# Designing a minibinder against a YCII-related protein

The target is a YCII-related domain-containing protein from Actinomycetes. Its binding site combines a helical surface, bearing both hydrophobic and charged side chains, with neighbouring strands and loops.

Target sequence: MKYMVLMYADPAATEAMTAEQRAEVFRRHEALHRDLADTGEMLNGAGLVLPGDTTTLRWQARGPHTAADGPFTEATHQLTAYYVIECASPERARAIAERVLDFHVVAVEVRPVHDWFGMGEPPGNAPGEPGGPGAGA

Starting binder, 91 residues: MSYEEAVERFEKLLKEEGLLDDAFKTIVSMLKNGDFVGLPLYIRLVFKENGQEKVLDNTIEFIDEFLLAANDDPSEEEMDELIREFIRKIR

Modelled complex:
């Protein structure tokens, strides 16, 4: 089963990180990626730009749709990063997701994915390689 | 020096040594943007895909050391020494 791990942070806390905090975030995620490389459970992910660089489009029943600068919600904590993982159980998905929680990522959502298809097939398992291209990242 | 100055110094020394390719341009960009979640994933993906396991391992180790060094307000000389040591390891 594939899951999205959706990471939430306060943008002000992200901007205010100290050098030590940056290194801790890097080490935490590097350690996770290294462990999941061996199991092939990490498919992809990205950090997102600050929410102020978001454009929000809204449907209107009457008149043109709207576009506004900034995120859809006014919540203090905004989506800041995501992973896509594939693992054998929801308990395993939660265990992986718990590893990203810290002083910066204060909340994480673990959302099952119905169907996985990319903008191109992920490169399949290379001949003789377990896990395939997203697995070790 | 500041973190921003340290990242600029890293970029400059890579460029001077002819190592500022598309992969390292992206790494520098991620450092400038503070993308510390995506950074280790990108390093692993790009250097594993290229079969550059030695560069992968040395880059992870260097970025960890680089981020810690920026915490202590390093001198330009201290930062340059760290960066030049990394460059020697991957060349």
């Amino acid at each position: 089963m594939k899951y999205m791990v959706l990471m939430y942070a306060d943008p002000a806390a992200t901007e205010a990180m100290t050098a030590e905090q940056r290194a801790e975030v890097f080490r935490r995620h590097e350690a996770l990626h290294r462990d999941l490389a061996d199991t092939g459970e990490m498919l992809n992910g990205a950090g997102l730009v600050l929410p102020g660089d978001t454009t929000t489009l809204r449907w209107q029943a009457r008149g043109p749709h709207t576009a506004a600068d900034g995120p859809f919600t006014e919540a203090t904590h905004q989506l800041t990063a995501y992973y896509v993982i594939e693992c054998a159980s929801p308990e395993r998905a939660r265990a992986i997701a718990e590893r990203v929680l810290d002083f910066h990522v204060v909340a994480v959502e673990v959302r099952p994915v119905h169907d996985w298809f990319g903008m191109g097939e992920p490169p399949g398992n290379a001949p003789g390689e377990p896990g395939g291209p997203g697995a070790g990242a | 020096m500041s973190y921003e100055e340290a990242v600029e110094r890293f970029e400059k020394l890579l460029k001077e040594e002819g190592l500022l390719d598309d992969a390292f341009k992206t790494i520098v960009s991620m450092l400038k943007n503070g993308d510390f979640v995506g950074l280790p994933l990108y390093i692993r993906l790009v250097f594993k895909e290229n079969g550059q396991e030695k560069v992968l391992d040395n880059t992870i180790e260097f970025i960890d050391e680089f981020l810690l060094a920026a915490n202590d307000d390093p001198s330009e000389e201290e930062m340059d020494e760290l960066i030049r040591e990394f460059i020697r390891k991957i060349r």

The binder meets the site with helices 3 and 4 and the loop before helix 3. Several of its side chains surround target F26, while the loop reaches the target's strands. All structures and binding outcomes here come from computation, not measurement.

Each trial edits the reference, meaning the best design so far, and is compared with it.

## Trial 1: G38E+L41F

Problem: In binder helix 3, G38 grazes target G47. Binder L41 lies against target H33, N44 and G45, with a backbone hydrogen bond to H33. What happens when G38E+L41F enlarges both residues?

Solution: The pair is predicted to destabilize the complex and is dropped. The binder can no longer be placed reliably, so its new contacts are unknown. Crowding against the target strand is plausible, but either edit could be responsible.

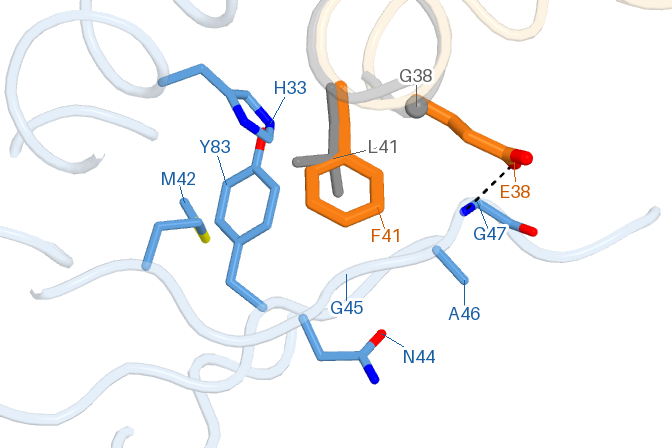
Binder edits G38E+L41F are shown near target H33, N44, G45 and G47, with old side chains gray, new ones orange and target residues blue. Each close-up shows one of several predicted models, with close polar atoms joined by dashes; the text counts only contacts that most of the models share.

## Trial 2: P40Q

Problem: P40, in binder helix 3, nestles among target F26, H29, E30 and H33. How does P40Q, which brings a flexible polar side chain, fare here?

Solution: A less stable complex is predicted, and proline stays. No dependable binding arrangement emerges. The compact ring may fit this patch in a way that the longer glutamine cannot.

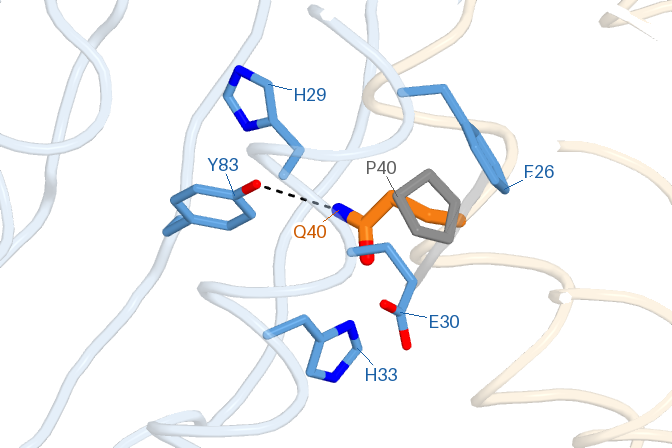
Binder edit P40Q is shown with target F26, H29, E30 and H33.

## Trial 3: L67W

Problem: L67, in binder helix 4, touches target A23 and F26. What does the large aromatic ring of L67W do?

Solution: Predicted stability is about the same, so the reference stands. Tryptophan meets target R22 and A23 but leaves F26. Binder V37 also loses target M7, and binder I43 loses target F26. The extra bulk seems to redistribute contact without a net benefit.

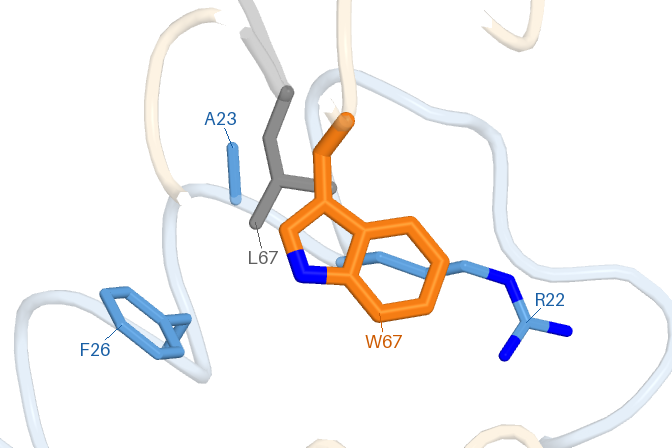
Binder edit L67W appears beside target R22, A23 and F26.

## Trial 4: L41S+I60H

Problem: Binder L41 rests against target H33, N44 and G45, while I60, in binder helix 4, meets target F26 and E30. What follows when L41S+I60H makes both polar?

Solution: Together the edits are predicted to destabilize the complex, and neither is kept. The binder's placement becomes uncertain. Loss of hydrophobic surface is a reasonable explanation, though this trial cannot separate the positions.

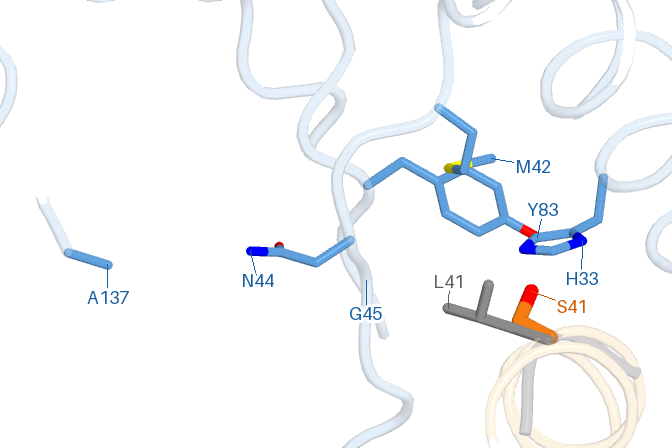
Binder edit L41S is shown with target H33, N44, G45 and Y83.

## Trial 5: L39V

Problem: L39, in binder helix 3, leans on target F26. Does shortening it with L39V matter?

Solution: The edit leaves predicted stability essentially unchanged and is not adopted. Valine still reaches target F26, although binder V37 parts from target M7 and binder I43 from target F26. A smaller hydrophobic residue appears sufficient here.

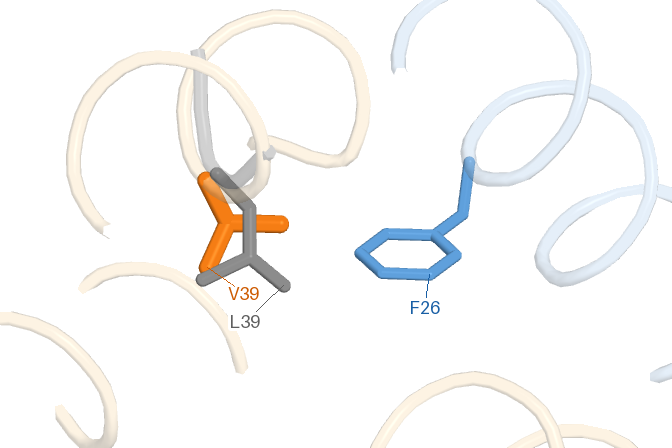
Binder edit L39V appears next to target F26.

## Trial 6: I60H+D64S

Problem: In binder helix 4, I60 touches target F26 and E30, and D64 forms a salt bridge with target R27. What is the effect of I60H+D64S?

Solution: The complex is predicted to be about as stable as before, and the reference remains. Histidine hydrogen-bonds to target E30, while serine only brushes target F26 and R27. The new bond may offset what is lost. Tolerance of I60H here suggests, without proving, that L41S is the costlier edit in trial 4.

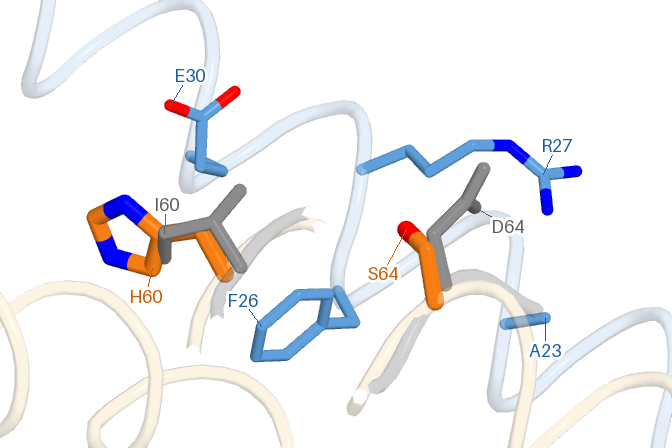
Binder edits I60H+D64S are shown with target F26, R27 and E30.

## Trial 7: R44V

Problem: R44, in binder helix 3, forms a salt bridge with target E30 and lies alongside target R34. How does the complex respond to R44V?

Solution: Valine is predicted to destabilize it and is set aside. There is no trustworthy bound structure to inspect. The missing salt bridge is one candidate cause, but the edit changes shape as well as charge.

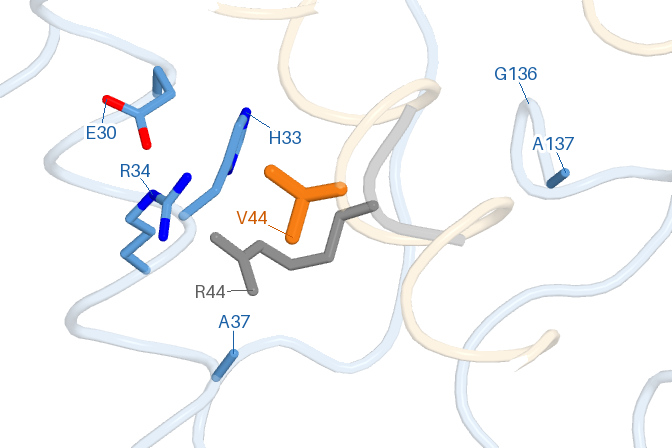
Binder edit R44V is shown near target E30, H33, R34 and A37.

## Trial 8: R44A

Problem: Binder R44 still pairs with target E30 and touches target R34. What if R44A trims it to a methyl group?

Solution: Predicted stability holds level, and the reference keeps arginine. Alanine makes no lasting target contact, so the salt bridge looks dispensable. Its loss alone therefore does not explain trial 7, where valine's shape or weaker preference for helices may matter.

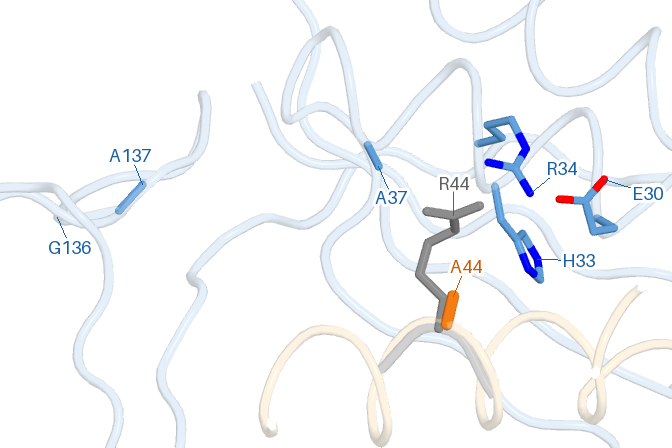
Binder edit R44A is shown near target E30, H33, R34 and A37.

## Trial 9: A70L

Problem: A70, in binder helix 4, has no consistent contact with the target. What comes of enlarging it with A70L?

Solution: This edit is predicted to stabilize the complex greatly, and it enters the reference. Leucine merely grazes target A19, while binder N71 loosens its contact with that residue. These contacts do not explain so large a gain. Leucine might steady the helix or adjust how it sits.

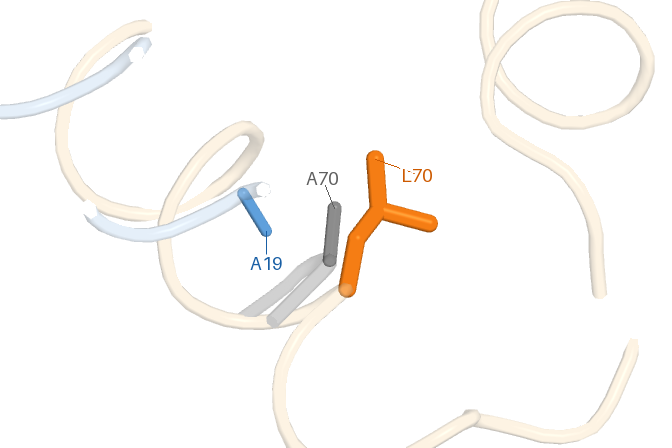
Binder edit A70L appears beside target A19.

## Trial 10: P40Q

Problem: With A70L in place, binder P40 still sits among target F26, H29, E30 and H33. How does P40Q fare in this background?

Solution: It is predicted to destabilize the complex severely and is discarded. Yet glutamine keeps those neighbours and hydrogen-bonds to target H33 and Y83. Binder F36 also gains contact with target F26, and binder L41 with target Y83. The contacts alone do not explain the loss. Both P40Q trials suggest that proline's shape or rigidity matters more than added polar bonds.

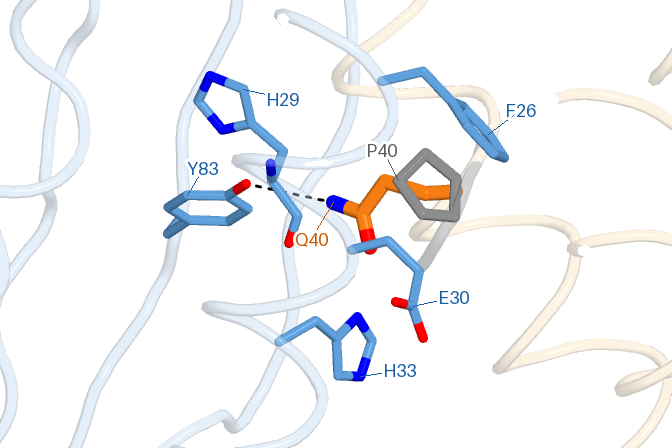
Binder edit P40Q is shown with target F26, H29, E30, H33 and Y83.

## Trial 11: G34Y

Problem: G34, in the binder loop before helix 3, makes no persistent target contact. What happens when G34Y puts an aromatic side chain there?

Solution: A more stable complex is predicted, so G34Y joins A70L in the reference. Tyrosine rests against target E15. Binder F36 gains target F26, while binder V37 loses target Y83. The ring probably extends the interface and may help position the loop.

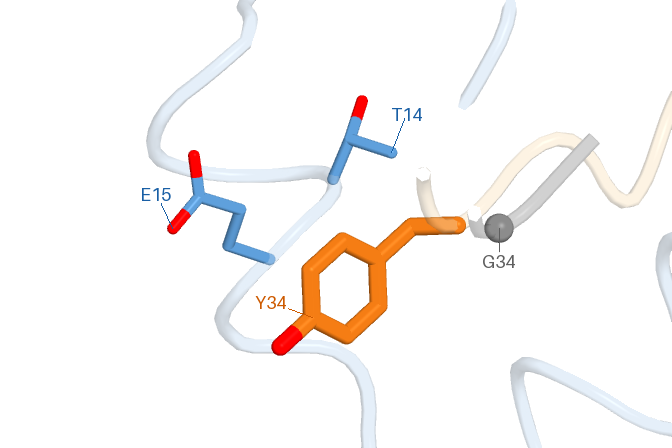
Binder edit G34Y appears with target T14 and E15.

## Trial 12: V37S+I60F

Problem: Binder loop residue V37 touches target M7, H29 and A81, and binder I60 meets target F26 and E30. What does V37S+I60F do?

Solution: The combination is predicted to destabilize the complex and is not retained. Serine keeps target H29 and makes backbone hydrogen bonds to H33 and Y83, but loses M7 and A81. Phenylalanine keeps isoleucine's partners. Reduced hydrophobic filling at position 37 is a likely cause, although I60F cannot be excluded.

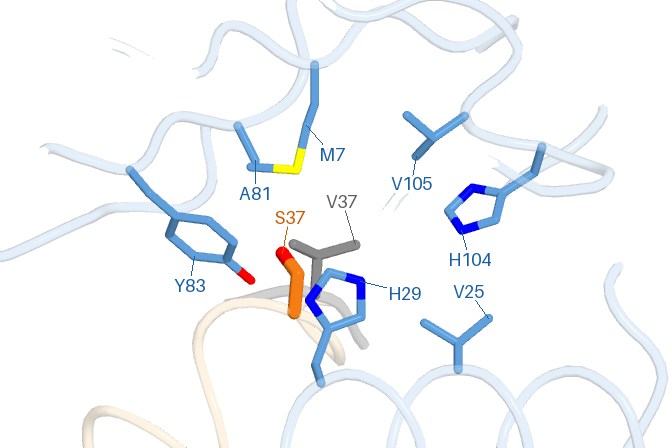
Binder edit V37S is shown among target M7, H29, A81 and Y83.

## Trial 13: D35V

Problem: Binder loop residue D35 lies against target G47. How does exchanging its charge for a hydrophobic branch, D35V, affect the complex?

Solution: Strong destabilization is predicted, so aspartate stays. Valine still touches target G47. Binder V37 gains a backbone hydrogen bond to target Y83, and binder F36 loses target F26. These shifts hint that aspartate supports a loop shape that valine disturbs, though they hardly account for the size of the loss.

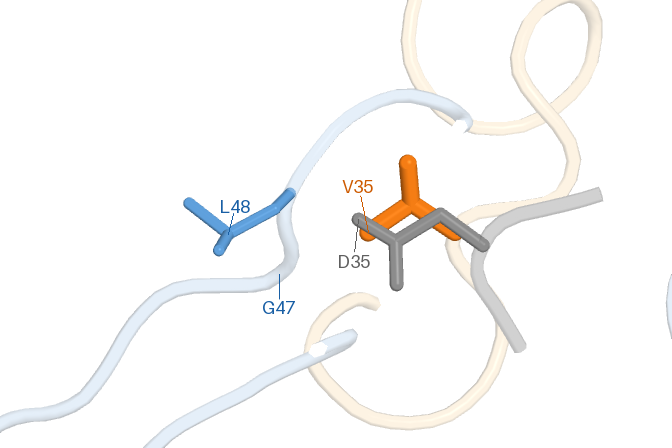
Binder edit D35V appears beside target G47 and L48.

## Trial 14: D64A

Problem: Binder D64 rests against target R27 and forms a salt bridge with it. What follows when D64A removes the charge?

Solution: The prediction shows little change in stability, and the edit is not carried forward. Alanine touches target F26 instead. As in trial 6, the salt bridge seems replaceable, perhaps because water competes for such charges and a small hydrophobic contact can compensate.

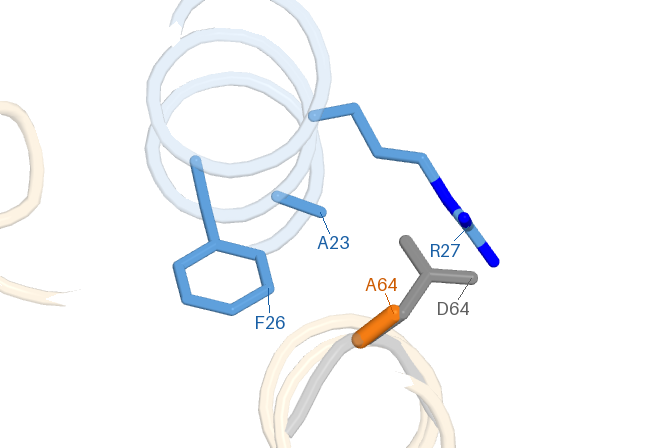
Binder edit D64A is shown with target A23, F26 and R27.

## Trial 15: R44T+N71S

Problem: In the current reference, binder R44 touches target R34, bringing positive charges close. N71, in binder helix 4, skims target A19 and E20. What does R44T+N71S change?

Solution: The pair is predicted to be roughly neutral for stability, leaving the reference as it is. Threonine contacts target H33, and serine contacts target E20. Removing the charge repulsion brings no evident net gain. Threonine branches like valine, so branching alone is a doubtful explanation for trial 7.

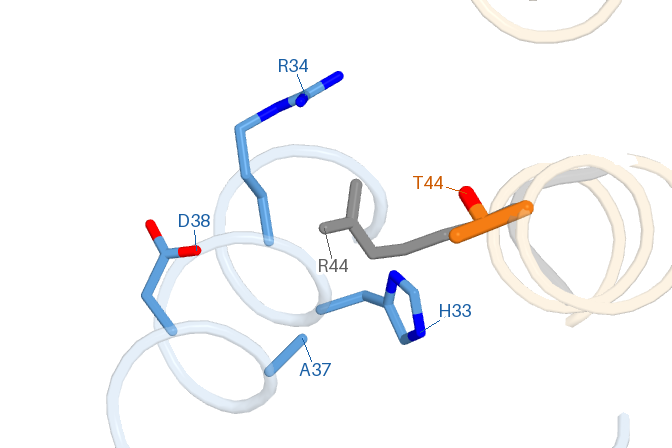
Binder edit R44T appears near target H33, R34 and A37.

## Trial 16: V37I

Problem: Binder V37 sits among target M7, H29 and A81. What difference does the extra carbon of V37I make?

Solution: Isoleucine is predicted to stabilize the complex and becomes part of the reference. It keeps valine's partners and also reaches target H104. It probably fills the pocket more completely, which agrees with the loss seen in the serine-containing variant of trial 12.

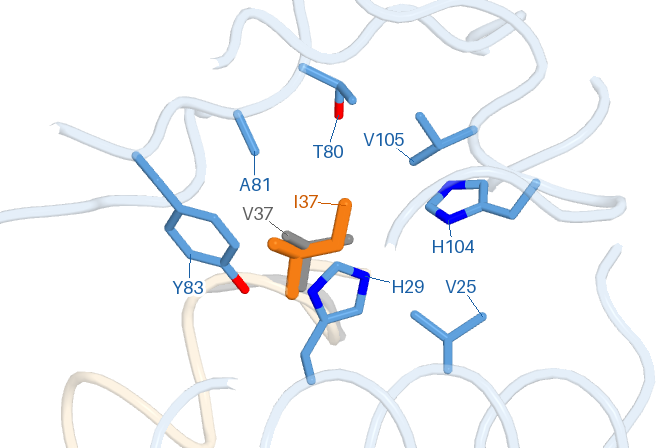
Binder edit V37I is shown among target H29, A81, Y83 and H104.

## Trial 17: L56F+D64I

Problem: In binder helix 4, L56 has no regular target contact, and D64 pairs with target R27. How does L56F+D64I fare?

Solution: The prediction is a more stable complex, and both edits are kept. Phenylalanine lightly touches target E30, while isoleucine lies against target F26 and R27. Binder Y34 gains target R22 and binder L68 gains target E20, but binder L67 loses target F26. Isoleucine may cover this surface better than alanine or serine can, although no variant separates its contribution from that of L56F.

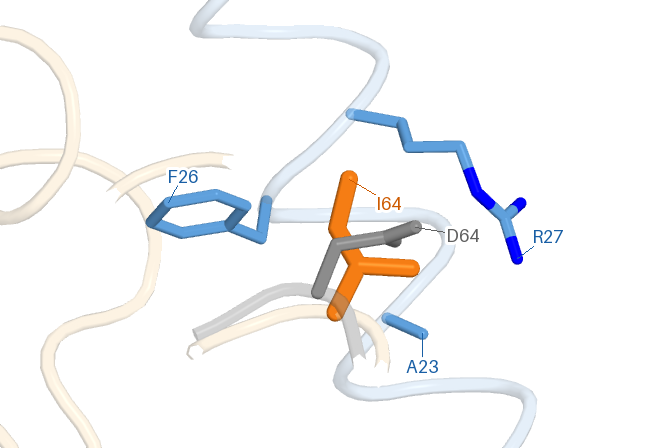
Binder edit D64I appears with target A23, F26 and R27.

## Trial 18: L45R+N71D

Problem: L45, in binder helix 3, makes no sustained target contact, and binder N71 brushes target A19 and E20. What happens when L45R+N71D gives both a charge?

Solution: Predicted stability scarcely moves, so neither edit is adopted. Arginine hydrogen-bonds to target N44, while aspartate sits near the similarly negative target E20. These effects may cancel, or both may be small.

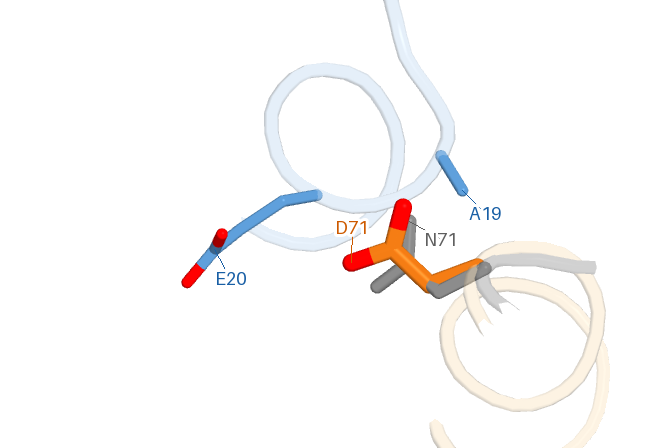
Binder edit N71D is shown beside target A19 and E20.

## The resulting design

The best design carries G34Y+V37I+L56F+D64I+A70L. It is predicted to form a far more stable complex than the starting binder, and its interface is modelled with confidence.

Final sequence: MSYEEAVERFEKLLKEEGLLDDAFKTIVSMLKNYDFIGLPLYIRLVFKENGQEKVFDNTIEFIIEFLLALNDDPSEEEMDELIREFIRKIR

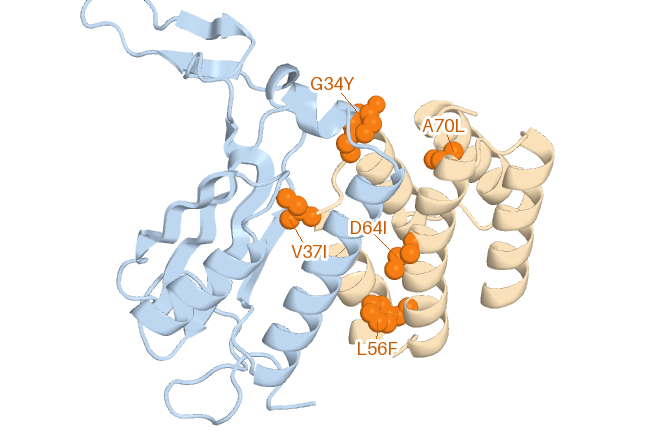
The whole final complex is shown with the target pale blue, the binder pale orange and side chains that differ from the start as orange spheres.

## What this target wants from a binder

The predictions favor a hydrophobic surface around target F26, supplied by binder F36, L39, P40, I43, I60, I63 and I64. Binder L41 continues that surface toward target H33 and G45. In binder helix 4, leucine is strongly preferred to alanine at position 70 despite little direct contact, and F56 and I64 are favored as a pair.

In the binder loop, the predictions favor tyrosine at 34, reaching target E15, R22 and L50, and aspartate at 35, beside target G47. Position 37 does best with isoleucine, a hydrophobic side chain long enough to meet target M7, H29, A81 and H104.

The binder edits to avoid, by these predictions, are above all P40Q and D35V, followed by R44V and the combinations G38E+L41F, L41S+I60H and V37S+I60F. Binder positions 39 and 67 tolerate the hydrophobic alternatives tried, and the starting salt bridges at 44 and 64 appear optional. Overall, the modelled complex seems to benefit more from well-fitted hydrophobic side chains and a suitable loop shape than from extra hydrogen bonds.